Biochemist: The target is a VOC family protein from the Terrabacteria group.

Target sequence: MQVMAMLPAADVGRAKDWYHRMLDLTPVEETENGDAWFETGGTKFLVYGSAFAGANQATAASVAVDDFEATISVLKSRGATFEDYDFGDELRTVDGVFTTPEGDMVAWLKDSEGNILAIMKPA

Starting antibody Fv: VH: QVQLVQSGAEVKKPGASVKVSCKAFGYTFFIYLIHWVRQAPGQGLEWVGWIILQLRYARYAQKFQGRVTMTRDTSISTAYMELSRLRSDDTAVYYCARSEILDRYILDSWGQGTMVTVSS VL: DIQMTQSPSSVSASVGDRVTIACQASQYIDNYLNWYQQRPGKAPQLLIYAASSLQSGVPSRFSGSGSGTDFTLTINSLQPEDFATYYCQQGYPSSPTFGGGTKLEIK

The two are predicted to dock like this:
């Protein structure tokens, strides 16, 4: 059984541009309705039209990366801004990055449609 | 989507340690906290701590500081809770439960529980 | 730590009844209040989060209300499967704590 992420978009065209510019992804397939399938790292996700885009305040998907710092640097050079969170001593970002006491790092950003994506190197 | 399955019941003597496992089934796109919550016979629920399944970061209730260690093995999607220097009042069902990292305290899925009995 | 006080500790009711369970926090917790159902011999299950939001798959006869320090779980038209223990739990600001539970028994 395979599970795939479904990301709502108010404007699928704008989302495709964002994923191309930020993550260097282009759709592997587009549906008759104009929805876009992407594939990276052996997994697929769909960006689809929805009036409810941007409503979810939880993490919509995570992006596992090999080199966290290089990825963040590249995304910043492409114009990404990272979300800041402050949940006290348990979880607080500094310049958009949460660092655990063990040195693991996570950052969050919104795509063009308001979907929250986590960038992390799995420990 | 994600199901939590825990290891089987344990019987221990005072002074021993116990290690309970919690395996997450299902593919996930999220960063999850695995909480541990215990329930002594006939009693209410008591939070023990959490660990982030995808990282090594854990937080413990003050009552358990120094006696509990939470770990995980991401290759098999499994979290562990080890409680040391067991006493008879540690007899309880130990549940694992999950939350999403940005909704940290909404425990939306629970394991079936693991009975730990501490007796002479 | 934030103390959570549930009342009553037990209630007897019949199928079809309306039951109200109260939960009070020792300090302001906004709407960071969750409700769980625990059937005998089973793990707890989330019913309501953020004081009033119904978890997916939970029947509409369950509802939650309140904010600040005073919260209520209401069960309209009790069904046989609703006889269980109910716990409130705060998630604000630090370590979560649970109420003492309310046992709902068949009359």
């Amino acid at each position: 059984m395979q599970v795939m992420a479904m990301l709502p978009a108010a404007d699928v065209g704008r989302a495709k541009d964002w994923y191309h510019r930020m993550l260097d992804l282009t759709p592997v397939e587009e549906t008759e309705n104009g929805d876009a399938w992407f594939e990276t790292g052996g997994t697929k996700f769909l960006v689809y039209g929805s009036a409810f885009a941007g409503a979810n305040q939880a993490t919509a998907a995570s992006v596992a990366v090999d080199d966290f710092e290089a990825t963040i640097s590249v995304l910043k050079s492409r114009g990404a801004t990272f979300e800041d969170y402050d949940f006290g001593d348990e979880l607080r970002t500094v310049d958009g990055v949460f660092t655990t006491p063990e040195g693991d790092m996570v950052a969050w950003l919104k795509d063009s449609e308001g979907n929250i994506l986590a960038i992390m190197k799995p420990a | 989507q994600v199901q939590l399955v825990q290891s089987g019941a344990e019987v221990k003597k005072p002074g021993a340690s116990v290690k309970v496992s919690c395996k997450a089934f299902g593919y996930t796109f999220f960063i999850y906290l695995i909480h541990w919550v215990r329930q002594a016979p006939g009693q209410g629920l008591e939070w023990v701590g959490w660990i982030i399944l995808q990282l090594r970061y854990a937080r413990y209730a003050q009552k358990f500081q120094g006696r509990v260690t939470m770990t995980r093995d991401t290759s098999i999607s499994t979290a562990y809770m080890e409680l040391s220097r067991l006493r008879s009042d540690d007899t309880a069902v130990y549940y694992c439960a999950r939350s999403e990292i940005l909704d940290r305290y909404i425990l939306d899925s629970w394991g079936q529980g693991t009975m730990v009995t501490v007796s002479s | 730590d934030i103390q959570m006080t549930q009342s009553p500790s037990s209630v007897s009711a019949s199928v079809g009844d309306r039951v109200t369970i109260a939960c009070q926090a020792s300090q302001y917790i906004d709407n960071y209040l969750n409700w769980y159902q625990q059937r005998p011999g089973k793990a707890p299950q989330l019913l309501i989060y953020a004081a009033s939001s119904l978890q997916s798959g939970v029947p509409s006869r369950f509802s939650g209300s309140g904010s600040g320090t005073d919260f209520t779980l209401t069960i309209n038209s009790l069904q046989p499967e609703d006889f269980a223990t109910y716990y409130c739990q705060q998630g604000y600001p630090s370590s979560p704590t649970f109420g003492g539970g309310t046992k709902l028994e068949i009359k």

All structures, and every verdict on whether a mutation helps or hurts binding, are computed rather than measured.

Numbering each chain sequentially, what happens with heavy F30L, Y57N and L102D together?

Structural biologist: Predicted binding is greatly reduced. Originally, heavy Phe30 rests on target Thr59 and Ala60, heavy Tyr57 on target Glu90, Phe98, Thr100 and Pro101, and heavy Leu102 among target Ala58, Tyr85, Phe87, Trp108 and Ile116. The mutant cannot be placed reliably. Burying aspartate in that hydrophobic pocket is probably costly, but the three effects cannot be separated.

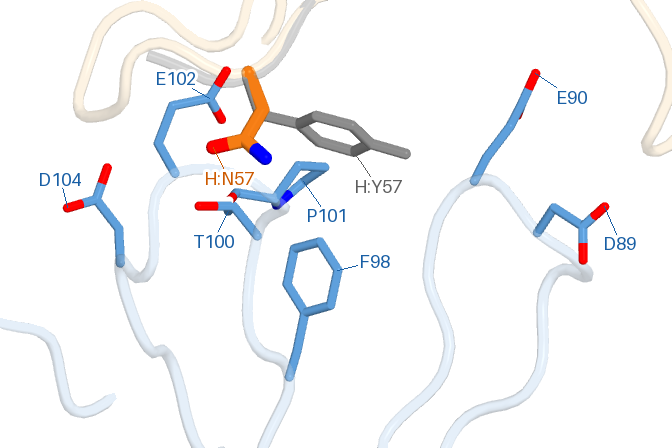
Heavy Y57N, overlaid on the earlier pose, with the old side chain gray, the new one orange, and target residues including Glu90, Phe98 and Thr100 blue. The close-ups each come from a single predicted structure, whose polar contacts are dashed; the description keeps to bonds found in a majority of the models.

Biochemist: What about heavy E100S alone?

Structural biologist: A large predicted loss. Heavy Glu100 lies against target Thr59 and hydrogen-bonds to it. Serine may be too short to replace the carboxylate, though there is no dependable model of the mutant to confirm that.

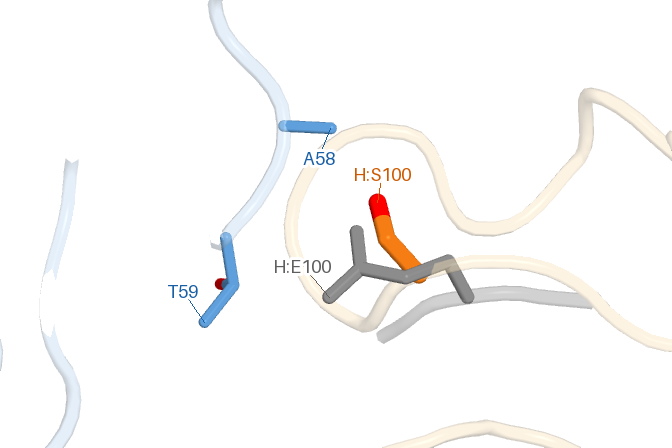
Heavy E100S beside target Ala58 and Thr59.

Biochemist: And heavy E100D?

Structural biologist: Predicted binding is essentially unchanged, so the start remains the incumbent. Aspartate hydrogen-bonds to the backbone of target Thr59 and touches target Ala58, which heavy Leu102 lets go. Compared with serine, this suggests that the carboxylate matters more than its exact reach.

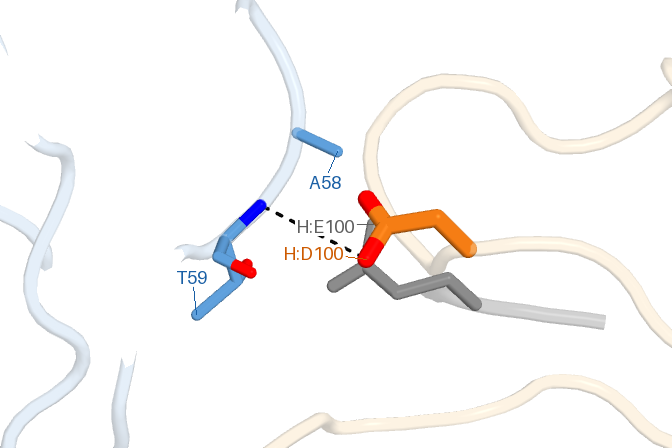
Heavy E100D beside target Ala58 and Thr59.

Biochemist: How does heavy W50K fare?

Structural biologist: It is disfavored by the calculation. Heavy Trp50 leans against target Glu90. Lysine could in principle pair with that acid, yet no clear binding geometry emerges. The broad indole may support the surrounding loops in a way a flexible, charged chain cannot.

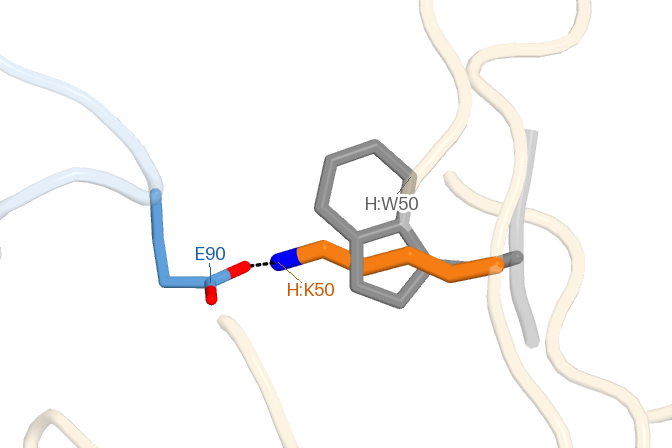
Heavy W50K near target Glu90.

Biochemist: What does heavy L102Y do?

Structural biologist: It is expected to reduce affinity sharply. Leucine fits among target Tyr85, Phe87, Trp108 and Ile116, whereas the mutant's placement is uncertain. I infer that the pocket, despite its aromatic lining, has little room for a longer, rigid side chain with a polar tip.

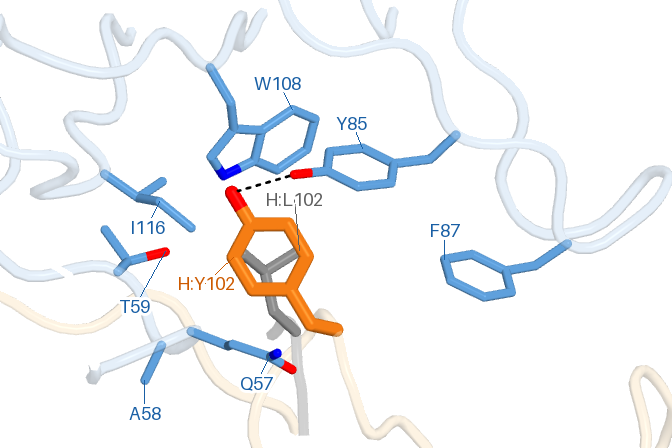
Heavy L102Y among target Tyr85, Phe87, Trp108 and Ile116.

Biochemist: And heavy Y57S?

Structural biologist: Predicted binding is reduced. Tyrosine covers target Phe98, Thr100 and Pro101 and hydrogen-bonds to the backbone of target Glu90. The mutant yields no trustworthy contacts, but small, polar serine presumably leaves much of that surface uncovered.

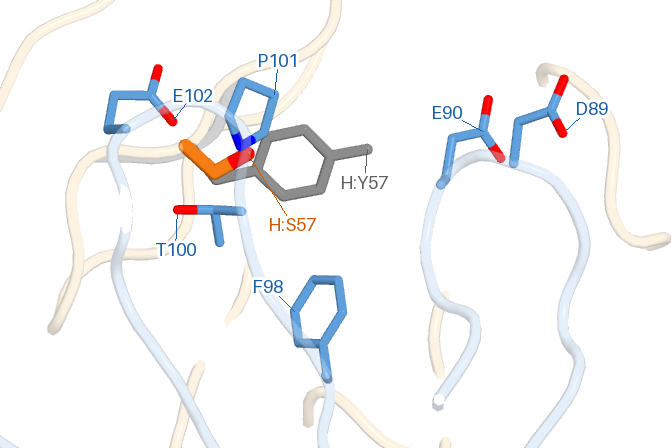
Heavy Y57S with target Glu90, Phe98, Thr100 and Pro101.

Biochemist: What follows from heavy Y27W?

Structural biologist: No appreciable predicted change, and the incumbent stays. Tyrosine has no consistent partner here, and tryptophan only grazes target Val3, so the larger ring seems to add little. Elsewhere, light Ser94 meets target Glu90, while heavy Leu102 loses target Ala58.

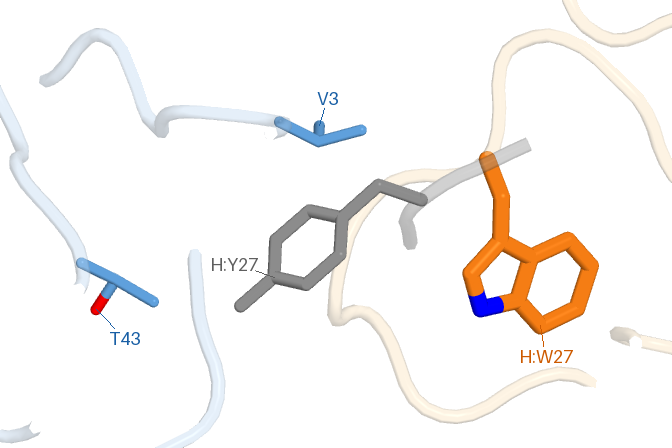
Heavy Y27W near target Val3 and Thr43.

Biochemist: How about heavy A58K?

Structural biologist: Predicted binding is improved, and this mutant becomes the incumbent. Alanine makes no lasting contact, and lysine just brushes target Glu102. The backbone of neighboring heavy Tyr57 gains a hydrogen bond to target Asp104, although heavy Trp50 and Leu102 lose target Glu90 and Ala58, respectively. A positive charge near this acidic stretch may help, as may a shift in the loop, but the lysine forms no salt bridge.

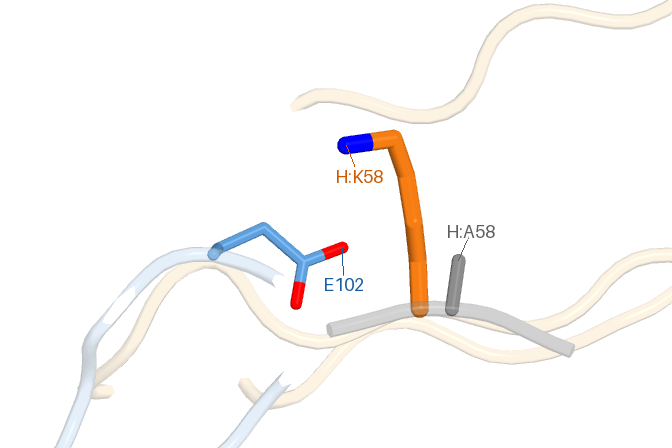
Heavy A58K near target Glu102.

Biochemist: On that background, what does heavy Y57H give?

Structural biologist: A predicted loss. Histidine keeps target Thr100, Pro101 and Asp104 and adds a hydrogen bond to target Glu102, but gives up tyrosine's contacts with target Glu90 and Phe98. The backbone bond between heavy Gln54 and target Ala123 also goes. As with serine, losing hydrophobic cover over target Phe98 is a plausible cost.

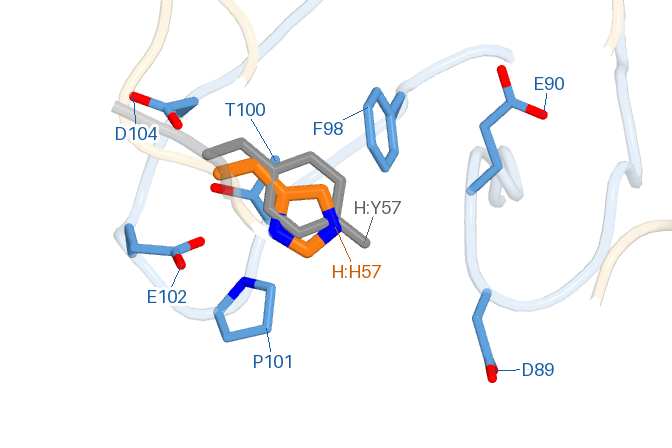
Heavy Y57H with target Glu90, Phe98, Thr100 and Glu102.

Biochemist: And heavy R56H?

Structural biologist: Predicted binding is about unchanged, so arginine stays. Histidine replaces the salt bridge to target Asp104 with a hydrogen bond and still lies against target Glu102 and Ala123, though it no longer bonds to the Glu102 backbone. A full positive charge appears dispensable here.

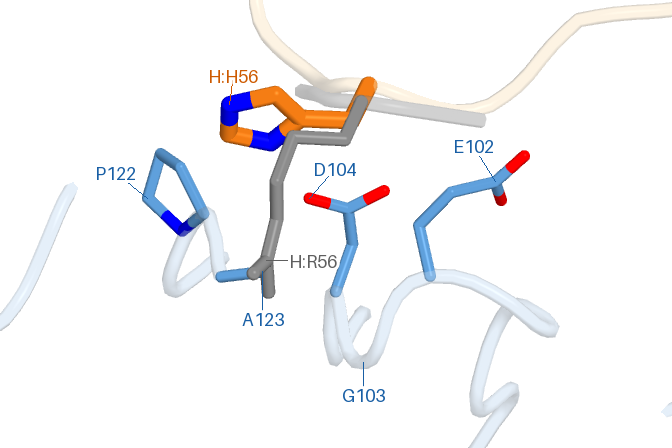
Heavy R56H with target Glu102, Asp104 and Ala123.

Biochemist: What happens when heavy F30L, Y57F and L102V are combined?

Structural biologist: The calculation strongly disfavors them, and gives no reliable complex. Leucine removes the ring lying on target Thr59 and Ala60, phenylalanine lacks the hydroxyl for bonding to the target Glu90 backbone, and valine has less reach toward target Tyr85 and Trp108. Each looks conservative, and none can be blamed individually.

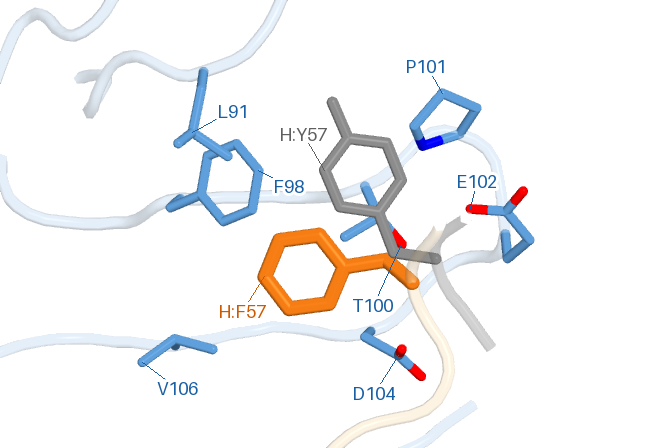
Heavy Y57F with target Leu91, Phe98, Thr100 and Pro101.

Biochemist: What about heavy F30G by itself?

Structural biologist: A predicted gain, making it the new incumbent. The ring's packing on target Thr59 and Ala60 gives way to glancing contact with target Thr59 and Ser62. Heavy Ile31 now reaches target Ala118, and heavy Leu55 target Pro122. Heavy Arg56 takes over from heavy Gln54 in bonding to the target Ala123 backbone, but loses its salt bridge to target Asp104 and its hydrogen bond to target Glu102. Glycine may let the loop settle more comfortably, though these mixed changes do not establish why.

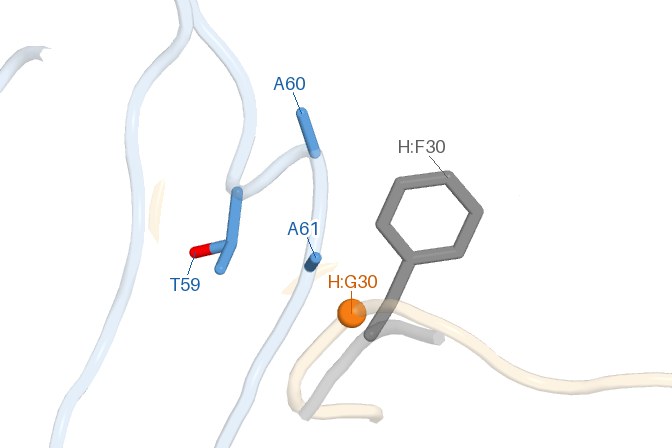
Heavy F30G beside target Thr59, Ala60 and Ala61.

Biochemist: How does heavy Y27I compare?

Structural biologist: The calculation has no real preference, and tyrosine is retained. In this incumbent it touches target Val3, as does isoleucine. Together with the tryptophan result, that suggests a site tolerant of various bulky side chains.

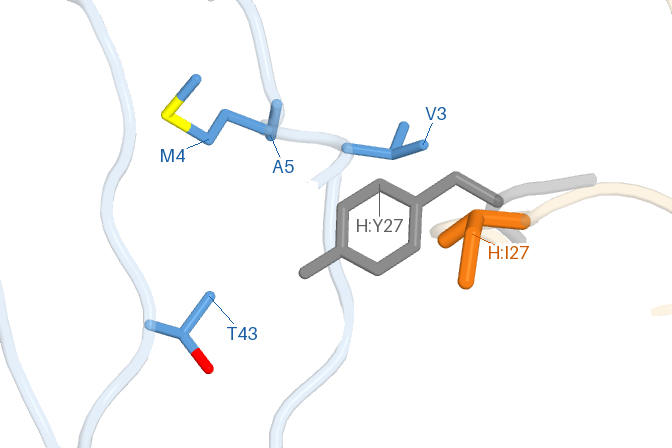
Heavy Y27I near target Val3, Met4 and Ala5.

Biochemist: And heavy R104V?

Structural biologist: That is expected to reduce affinity. Arginine lies against target Phe87, which valine scarcely reaches. Arginine's long chain and flat guanidinium suit aromatic surfaces, and a short hydrophobic branch seems a poor substitute.

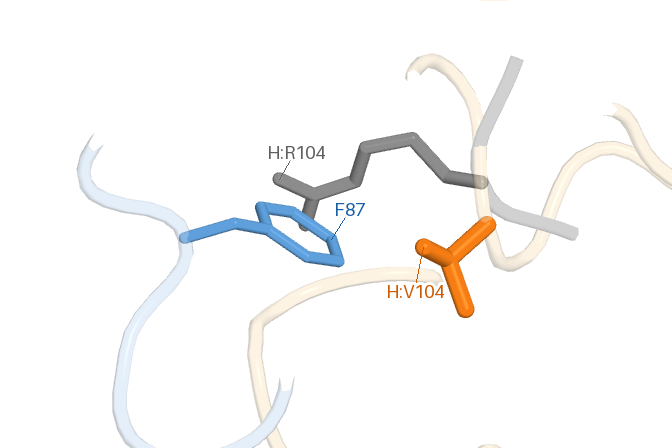
Heavy R104V beside target Phe87.

Biochemist: What about heavy Y57L with light S53N and P93S?

Structural biologist: The combination is favored by the calculation, and all three are carried forward. Heavy Leu57 gives up tyrosine's hydrogen bonds and several contacts, but keeps target Phe98 and adds target Leu91. Heavy Trp50 also picks up Leu91 as heavy Ile101 releases it, and heavy Ile31 gains target Val106 and Trp108.

Light residue 53 has no stable target contact either way, while light residue 93 trades faint contacts with target Phe87 and Glu90 for one with Asp89. Better hydrophobic packing is a reasonable explanation, but no mutant isolates the leucine's contribution.

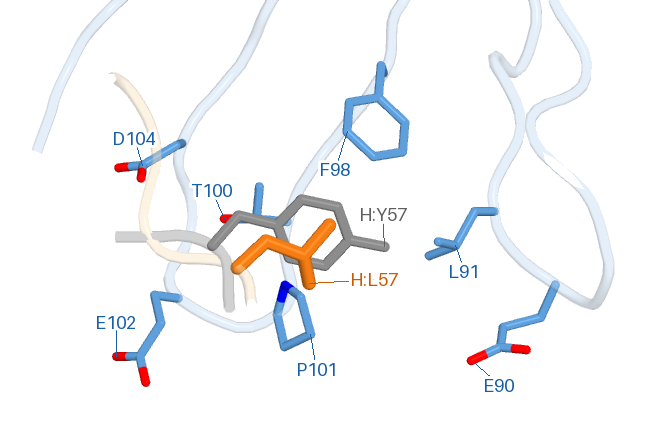
Heavy Y57L with target Glu90, Leu91, Phe98 and Thr100.

Biochemist: Which design comes out best overall?

Structural biologist: The one carrying heavy F30G, Y57L and A58K with light S53N and P93S. Its predicted binding is greatly improved over the start, and its interface is modelled with confidence.

Its sequence: VH: QVQLVQSGAEVKKPGASVKVSCKAFGYTFGIYLIHWVRQAPGQGLEWVGWIILQLRLKRYAQKFQGRVTMTRDTSISTAYMELSRLRSDDTAVYYCARSEILDRYILDSWGQGTMVTVSS VL: DIQMTQSPSSVSASVGDRVTIACQASQYIDNYLNWYQQRPGKAPQLLIYAASNLQSGVPSRFSGSGSGTDFTLTINSLQPEDFATYYCQQGYSSSPTFGGGTKLEIK

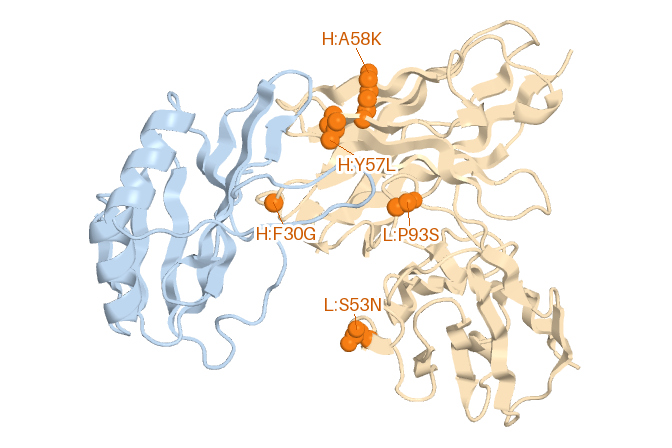
The whole final complex, with the target pale blue, the binder pale orange, and side chains that differ from the start as orange spheres.

Biochemist: So what does this target want from a binder?

Structural biologist: The predictions favor a hydrophobic center supplied by the heavy chain. Heavy Leu102 fills the pocket formed by target Tyr85, Phe87, Trp108 and Ile116, with heavy Ile31 and Ile101 also against that tryptophan. Heavy Leu55 and Leu57 cover target Phe98, and heavy Trp50 meets target Leu91. Heavy Phe29 lies along target Val3 to Ala5, though no mutant tests it.

Around that center, they favor a carboxylate at heavy 100 for target Thr59, arginine's reach at heavy 104 for target Phe87, lysine at heavy 58, and glycine over phenylalanine at heavy 30. Heavy 27 and 56 tolerate the alternatives tried, and the light chain contributes mainly through Ser94 bonding to target Asp89.

On the heavy chain, the calculations argue against tyrosine at 102, serine at 100, lysine at 50, valine at 104, and serine or histidine at 57. Aspartate and valine at heavy 102 are also suspect, although each appears only alongside other mutations.